The site on this Streptomyces carrier domain-containing protein poses a mixed chemical problem. Leucine, isoleucine, valine and phenylalanine side chains form a greasy patch across its helices and loops, with acidic residues close by. A binder has to cover the patch without stranding those charges away from water.

The target sequence is: MQHAHPASPHLTGVVKKILAAASEPPVDPGGLTDDEPLNGERLHINSLTLIGLLVQVEEETGVVLSDELFVGRSFATVADVTAIVEQSSEAAA

The starting design, a 92-residue minibinder, is: SLFYSNGPPSPAIIKEIRNAIKETIEKAEEEVKKAGLDKDEEAVRKAVEKALKDLVEEAVEEGYSDYFVDTLQEMAETILRRFLILLNLNNN

Modelled complex:
């Protein structure tokens, strides 16, 4: 992964809202830190759920994710999701 | 109905397509897990591919527009590709 830029507050907010709503049980997005594990004590987001949520992220933000960004990339935390979205947003600019 | 329109699907319809695809993939994964085949990547791939193909075929059978069906298929193919990439990472 190239240098990670801080994700914009808007993109981070959208991602956290989507992740929080999709967890079972749903959680408050205001309580999610960047370090929150996607499949841990509070969030229970498996790989399949994550893939569907990323499609929702694309729809709500207008950011297009390329399949190549997934190759060799690990998605363990909320920050991992916001990083791929921010990287893709910067490439489209 | 909305589904017979020849124009691009509305944002609400896009959201419904996305959710239908997500639910379809979740069901396929659960069925594979119940069968004890969830560590067999090819079995998972085939089950998910079949489930998504069946979803597209149902839309054609129900008379959805060509634009709707094309959008559904493109989204399903994109989601499937990403799922398979992540499955390899999660399985080691």
């Amino acid at each position: 992964m190239q240098h990670a830029h801080p994700a914009s507050p808007h993109l981070t907010g959208v991602v956290k809202k989507i992740l929080a709503a999709a967890s079972e049980p749903p959680v408050d997005p205001g309580g999610l830190t960047d370090d929150e594990p996607l499949n841990g004590e509070r969030l229970h987001i498996n790989s399949l759920t994550l893939i569907g949520l990323l499609v929702q992220v694309e729809e709500e933000t207008g950011v297009v994710l390329s399949d190549e960004l997934f190759v060799g990339r690990s998605f363990a935390t909320v920050a991992d999701v916001t990083a791929i979205v921010e990287q893709s947003s910067e490439a489209a600019a | 109905s909305l589904f017979y329109s020849n124009g691009p699907p509305s944002p609400a319809i896009i959201k419904e397509i996305r959710n239908a695809i997500k639910e379809t993939i979740e069901k396929a994964e659960e069925e594979v897990k119940k069968a004890g085949l969830d560590k067999d990547e090819e079995a998972v791939r085939k089950a998910v591919e079949k489930a998504l193909k069946d979803l597209v075929e149902e839309a054609v059978e129900e008379g959805y527009s060509d634009y709707f069906v094309d959008t559904l298929q493109e989204m399903a193919e994109t989601i499937l590709r990403r799922f398979l990439i992540l499955l390899n990472l999660n399985n080691n």

All structures and binding effects here are computed predictions, not measurements.

The binder meets the target with helices 1 and 3. Each mutant is made from the best design so far and compared with it. Target residues are labelled as such, and all others belong to the binder.

## R81->A with R82->L

This pair of swaps in helix 3 is predicted to be damaging. Both arginines form salt bridges with target D67, and R82 also pairs with target E58 and hydrogen bonds to the backbone of target L65. Alanine and leucine side chains can do none of this, which may be why the mutant cannot be placed reliably. The effects of the two swaps are not separated here.

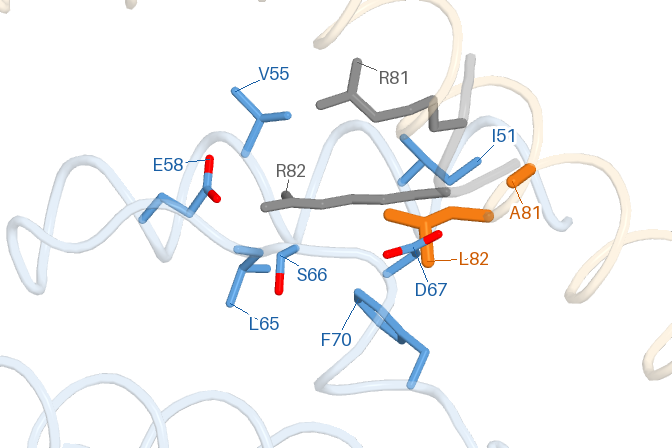
R81->A and R82->L near target E58, L65, D67 and F70, with old side chains in gray, new ones in orange and target residues in blue. These views use one predicted model apiece and draw its polar contacts as dashes; the text counts only contacts that most of the models share.

## N88->K

N88->K is predicted to be tolerated, with no real gain or loss. Neither asparagine nor lysine keeps a steady contact with the target from this helix 3 position, so the added charge probably has little to act on. The starting design stays in place.

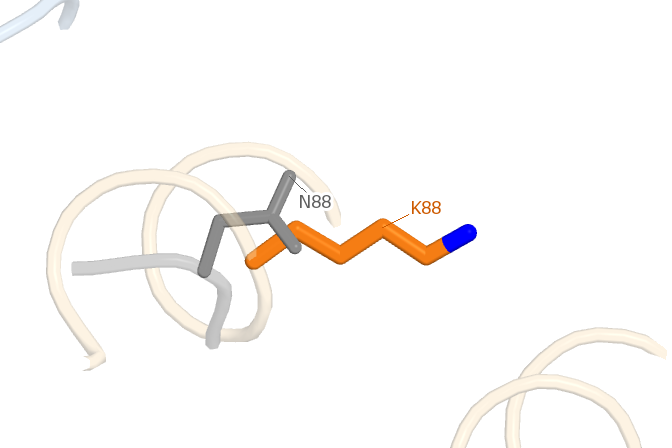
N88->K, with no target residue near enough to draw.

## E29->F

The prediction for E29->F is advantageous, and the swap is carried forward. E29, in helix 1, lies against target L48, whereas the phenylalanine has no lasting target contact. Elsewhere, K22 settles against target L48 and T49, and R18 gains a hydrogen bond to target Q56 while losing its packing against target E59. Any benefit seems indirect, perhaps a small shift in how helix 1 sits.

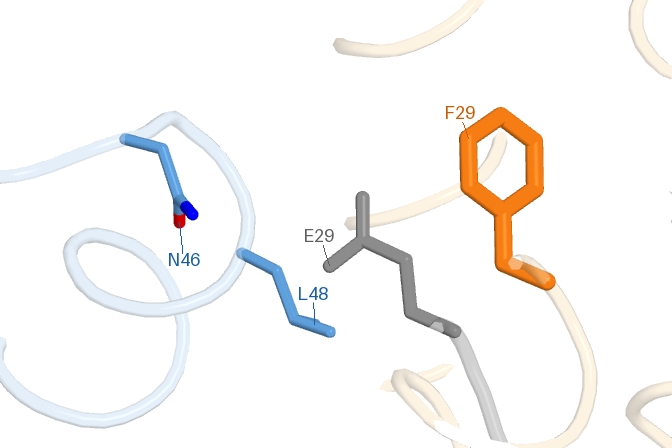
E29->F beside target N46 and L48.

## K22->Y

K22->Y is predicted to be severely damaging. The lysine in helix 1 rests on target L48 and T49, but with tyrosine there is no convincing model of the complex. A rigid ring may be too bulky for a space that a flexible chain fits.

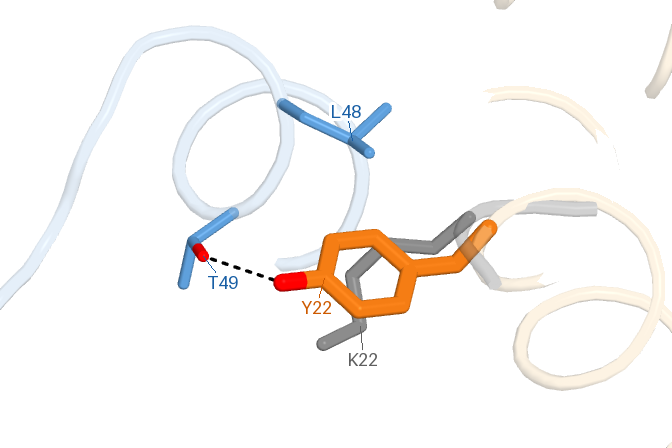
K22->Y with target L48 and T49.

## F83->N

Another helix 3 swap, F83->N, comes out as strongly damaging in the prediction. The phenylalanine covers target L48 and I51 in the greasy patch. Asparagine is smaller and polar, so it probably covers them poorly, and the binder's placement becomes uncertain.

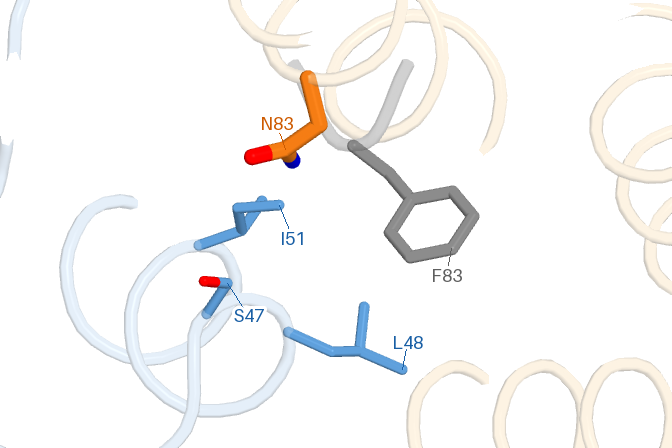
F83->N, overlaid on the earlier design's pose, near target S47, L48 and I51.

## R81->H

R81->H is predicted to be damaging. The arginine forms a salt bridge with target D67, while the mutant has no dependable bound arrangement. Histidine is shorter and mostly uncharged at neutral pH, which suggests that reach, charge or both matter here.

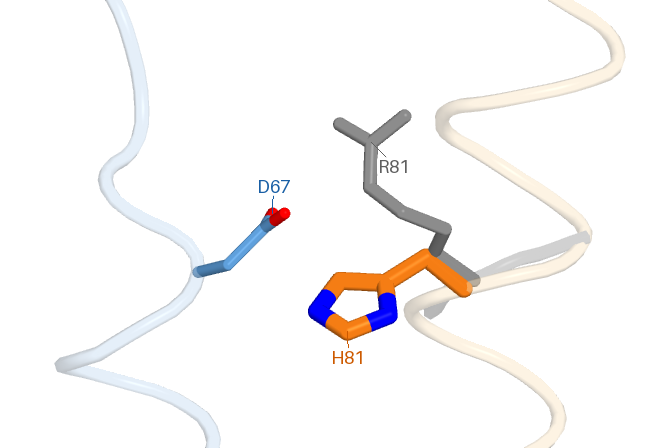
R81->H next to target D67.

## R82->I

The computed effect of R82->I is severely damaging. R82 suits both sides of the site's chemistry: it lies against target I51 and F70, bridges target E58 and D67, and hydrogen bonds to the backbone of target L65. Isoleucine offers only hydrocarbon, a likely reason that no trustworthy complex emerges.

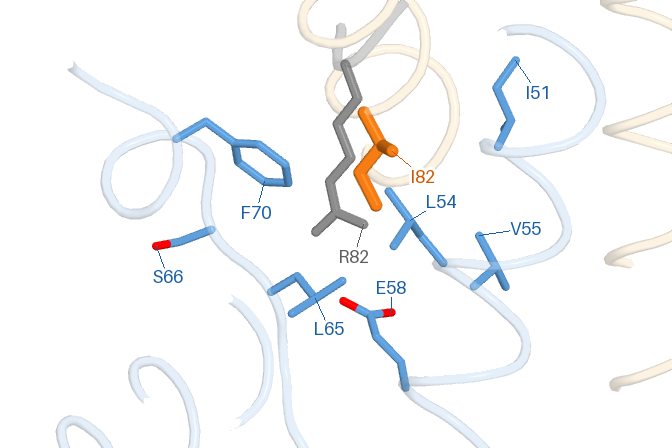
R82->I among target I51, E58, L65 and F70.

## R82->K

R82->K is also predicted to be highly damaging. Lysine keeps the positive charge facing target E58 and D67, yet the binder has no well-defined position. Charge alone is apparently not enough: arginine's broad guanidinium group can donate hydrogen bonds to several partners in a geometry that lysine's amine cannot copy.

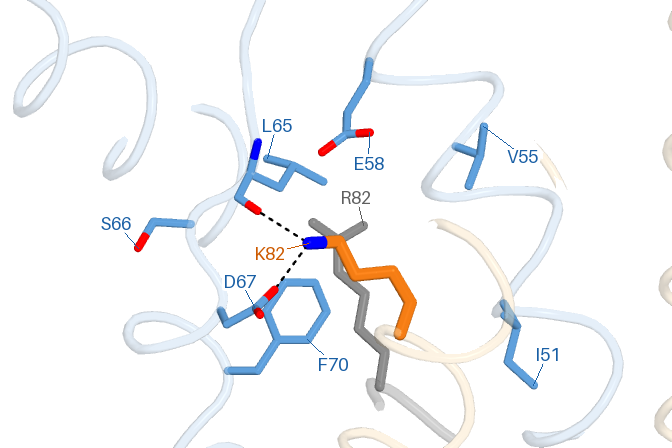
R82->K with target E58, L65, D67 and F70.

## R81->A with L86->A

Together, R81->A and L86->A are predicted to be very damaging. The swaps remove a salt bridge to target D67 and a leucine that sits on target I51, F70 and F75, leaving no credible bound model. Both losses could contribute, and L86 is never changed alone, so its share is unknown.

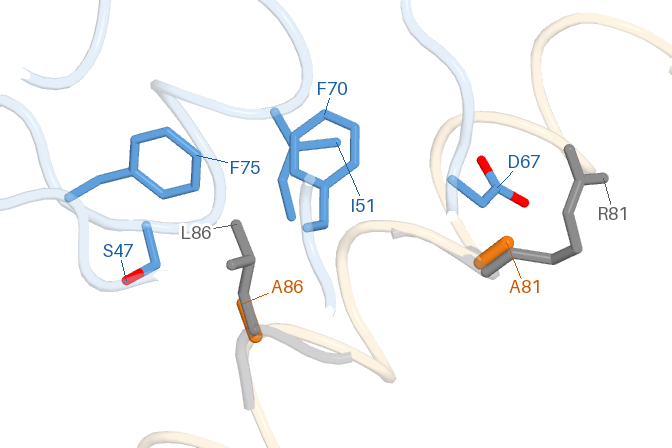
R81->A and L86->A, overlaid on the earlier design's pose, with target I51, D67, F70 and F75.

## R18->I

R18->I is predicted to be advantageous and joins F29 in the best design so far. The isoleucine, in helix 1, keeps the arginine's packing against target G52, V55 and Q56, but gives up a hydrogen bond to target Q56 and a salt bridge with target E59. A compact hydrophobic group may simply fit better over the surface left open by a glycine. Meanwhile, K22 gains a hydrogen bond to target T49, and L86 loses touch with target F75.

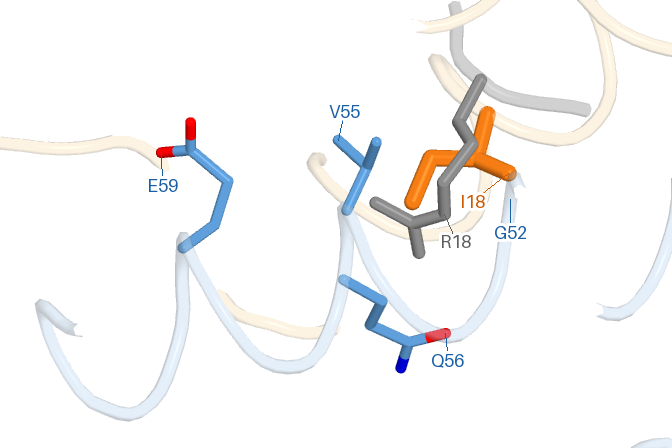
R18->I facing target G52, V55, Q56 and E59.

## R82->L

On its own, R82->L is predicted to be severely damaging. Leucine might suit target I51 and F70, but it cannot replace the arginine's bonds to target E58, D67 and the L65 backbone, and the binding mode is left unresolved. The milder result alongside R81->A came in a different background, so it is no evidence that alanine compensates.

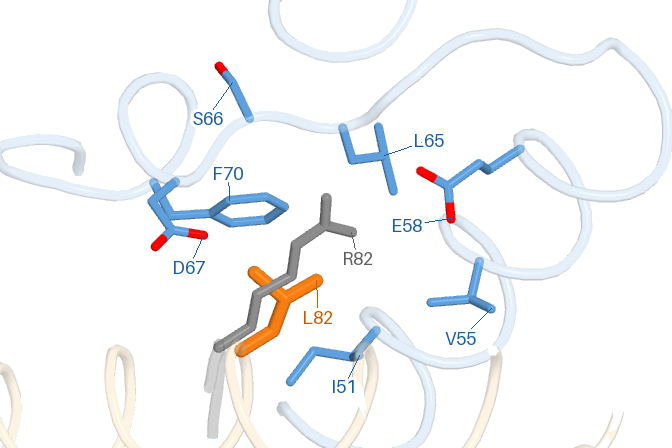
R82->L near target I51, E58, D67 and F70.

## R82->I in the I18 background

With I18 present, R82->I remains strongly damaging in the prediction. The arginine has the same partners as before, including target E58 and D67, and again the mutant cannot be positioned with confidence. The change in helix 1 does not appear to lessen the need for this polar network.

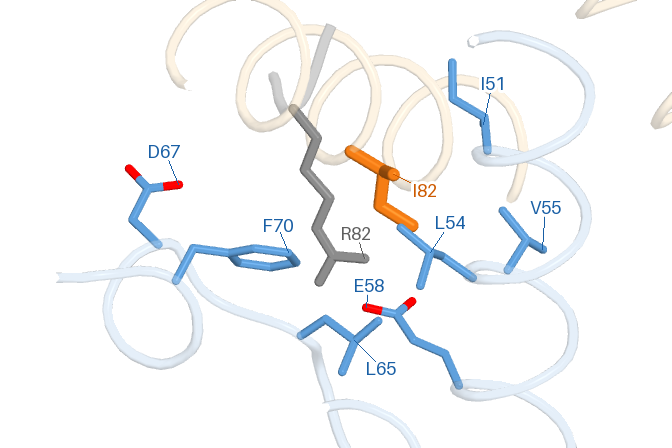
R82->I surrounded by target I51, L54, E58, D67 and F70.

## F29->E

Restoring glutamate with F29->E is predicted to be advantageous, and it is kept, leaving I18 as the only change from the start. Neither residue holds a steady target contact here, although R82 gains packing against target L65. The contacts do not explain why opposite swaps are each favored in turn. The effect may depend on the residue at position 18.

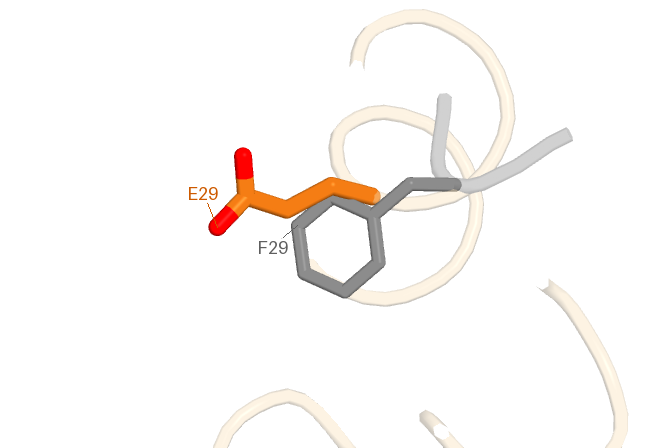
F29->E, with no target residue within drawing range.

## L89->Y

L89->Y is tolerated, leaving predicted binding about the same. The leucine, near the end of helix 3, touches target loop residues G72 and R73, while tyrosine touches only target G72. The larger ring seems to add nothing at this edge, and L89 stays.

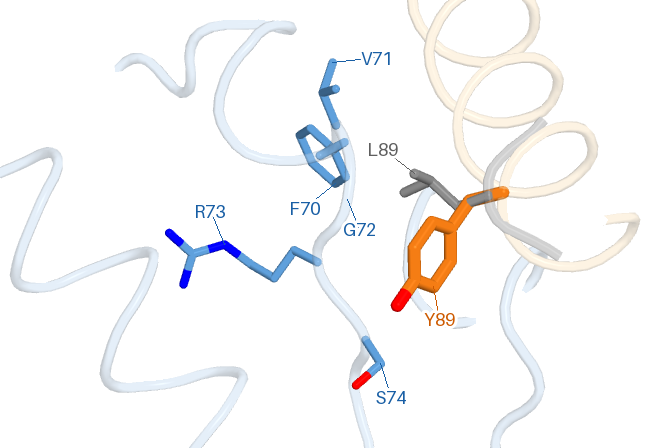
L89->Y alongside target F70, V71, G72, R73 and S74.

## M75->K

The swap M75->K is predicted to be advantageous and is carried forward. Methionine at this helix 3 position only grazes target V55. Lysine lies against target V55 and E59 and forms a salt bridge with the latter. It plausibly suits this boundary between greasy and acidic surface, giving target E59 a charged partner in place of the earlier R18.

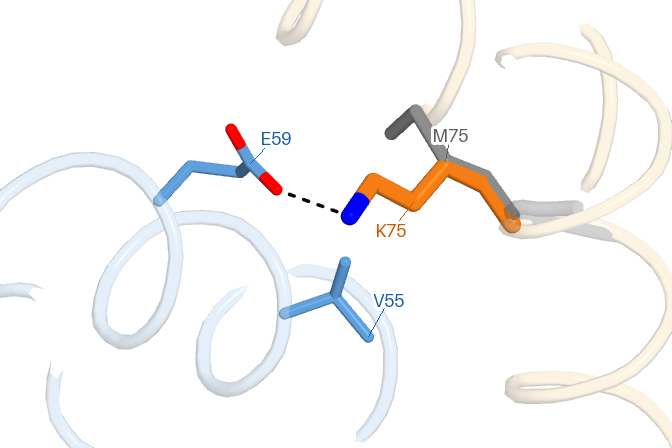
M75->K with target V55 and E59.

## I25->L

For I25->L, the predicted effect is damaging. Both isomers contact target L48 from helix 1, but in the mutant K22 no longer does. Moving the side chain's branch point may disturb the fit around that target leucine even though hydrophobicity hardly changes. I25 is retained.

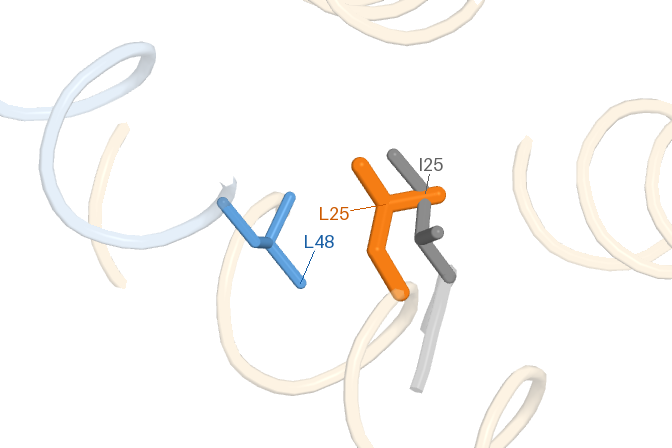
I25->L against target L48.

## K22->V with N88->F

In combination, K22->V and N88->F are predicted to be advantageous, and both are kept. Valine stays on target L48 but loses the lysine's packing and hydrogen bond with target T49. Position 88 still has no steady target contact, while N90 gains hydrogen bonds to the backbone of target F70 and R73. A small hydrophobic residue may fit position 22 where tyrosine does not, or F88 may adjust the end of helix 3, but neither swap can be credited alone.

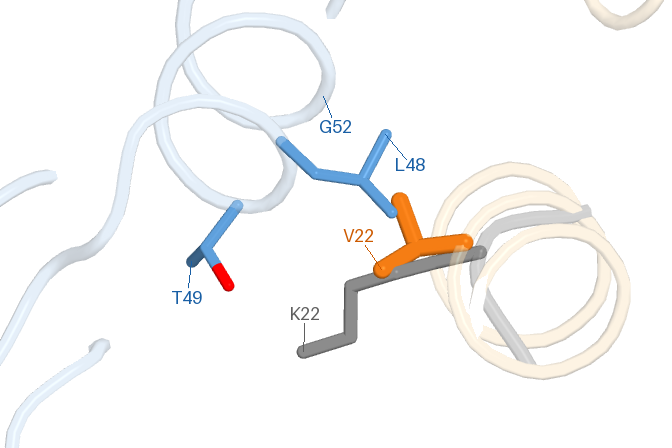
K22->V near target L48, T49 and G52.

## The best design and what the target wants

The best design overall carries R18->I, K22->V, M75->K and N88->F. It is predicted to bind far better than the start, with a confidently modelled interface.

Its sequence is: SLFYSNGPPSPAIIKEIINAIVETIEKAEEEVKKAGLDKDEEAVRKAVEKALKDLVEEAVEEGYSDYFVDTLQEKAETILRRFLILLFLNNN

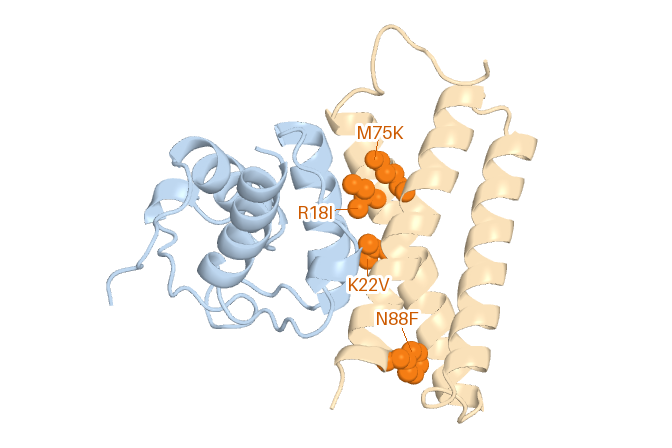
The whole final complex, with the target in pale blue, the binder in pale orange and the side chains that differ from the start as orange spheres.

The predictions favor a closely fitted hydrophobic center. On helix 1, that means isoleucine at 18 over target G52, V55 and Q56, with compact, branched V22 and I25 against target L48. On helix 3, I79, F83, I85 and L86 cover the patch running from target L48, I51 and V55 to target F70, V71 and F75. Beyond them, N90 hydrogen bonds to the backbone of target F70, G72 and R73.

Along the acidic border, the predictions favor positive side chains: above all arginine at 82, between target E58 and D67, along with arginine at 81 for target D67 and lysine at 75 for target E59. Positions 88 and 89 appear more permissive, and position 29 shows no consistent preference. The swaps they argue against are lysine or an aliphatic residue at 82, histidine at 81, alanines at 81 and 86 together, a small polar residue at 83, a bulky ring at 22 and leucine at 25.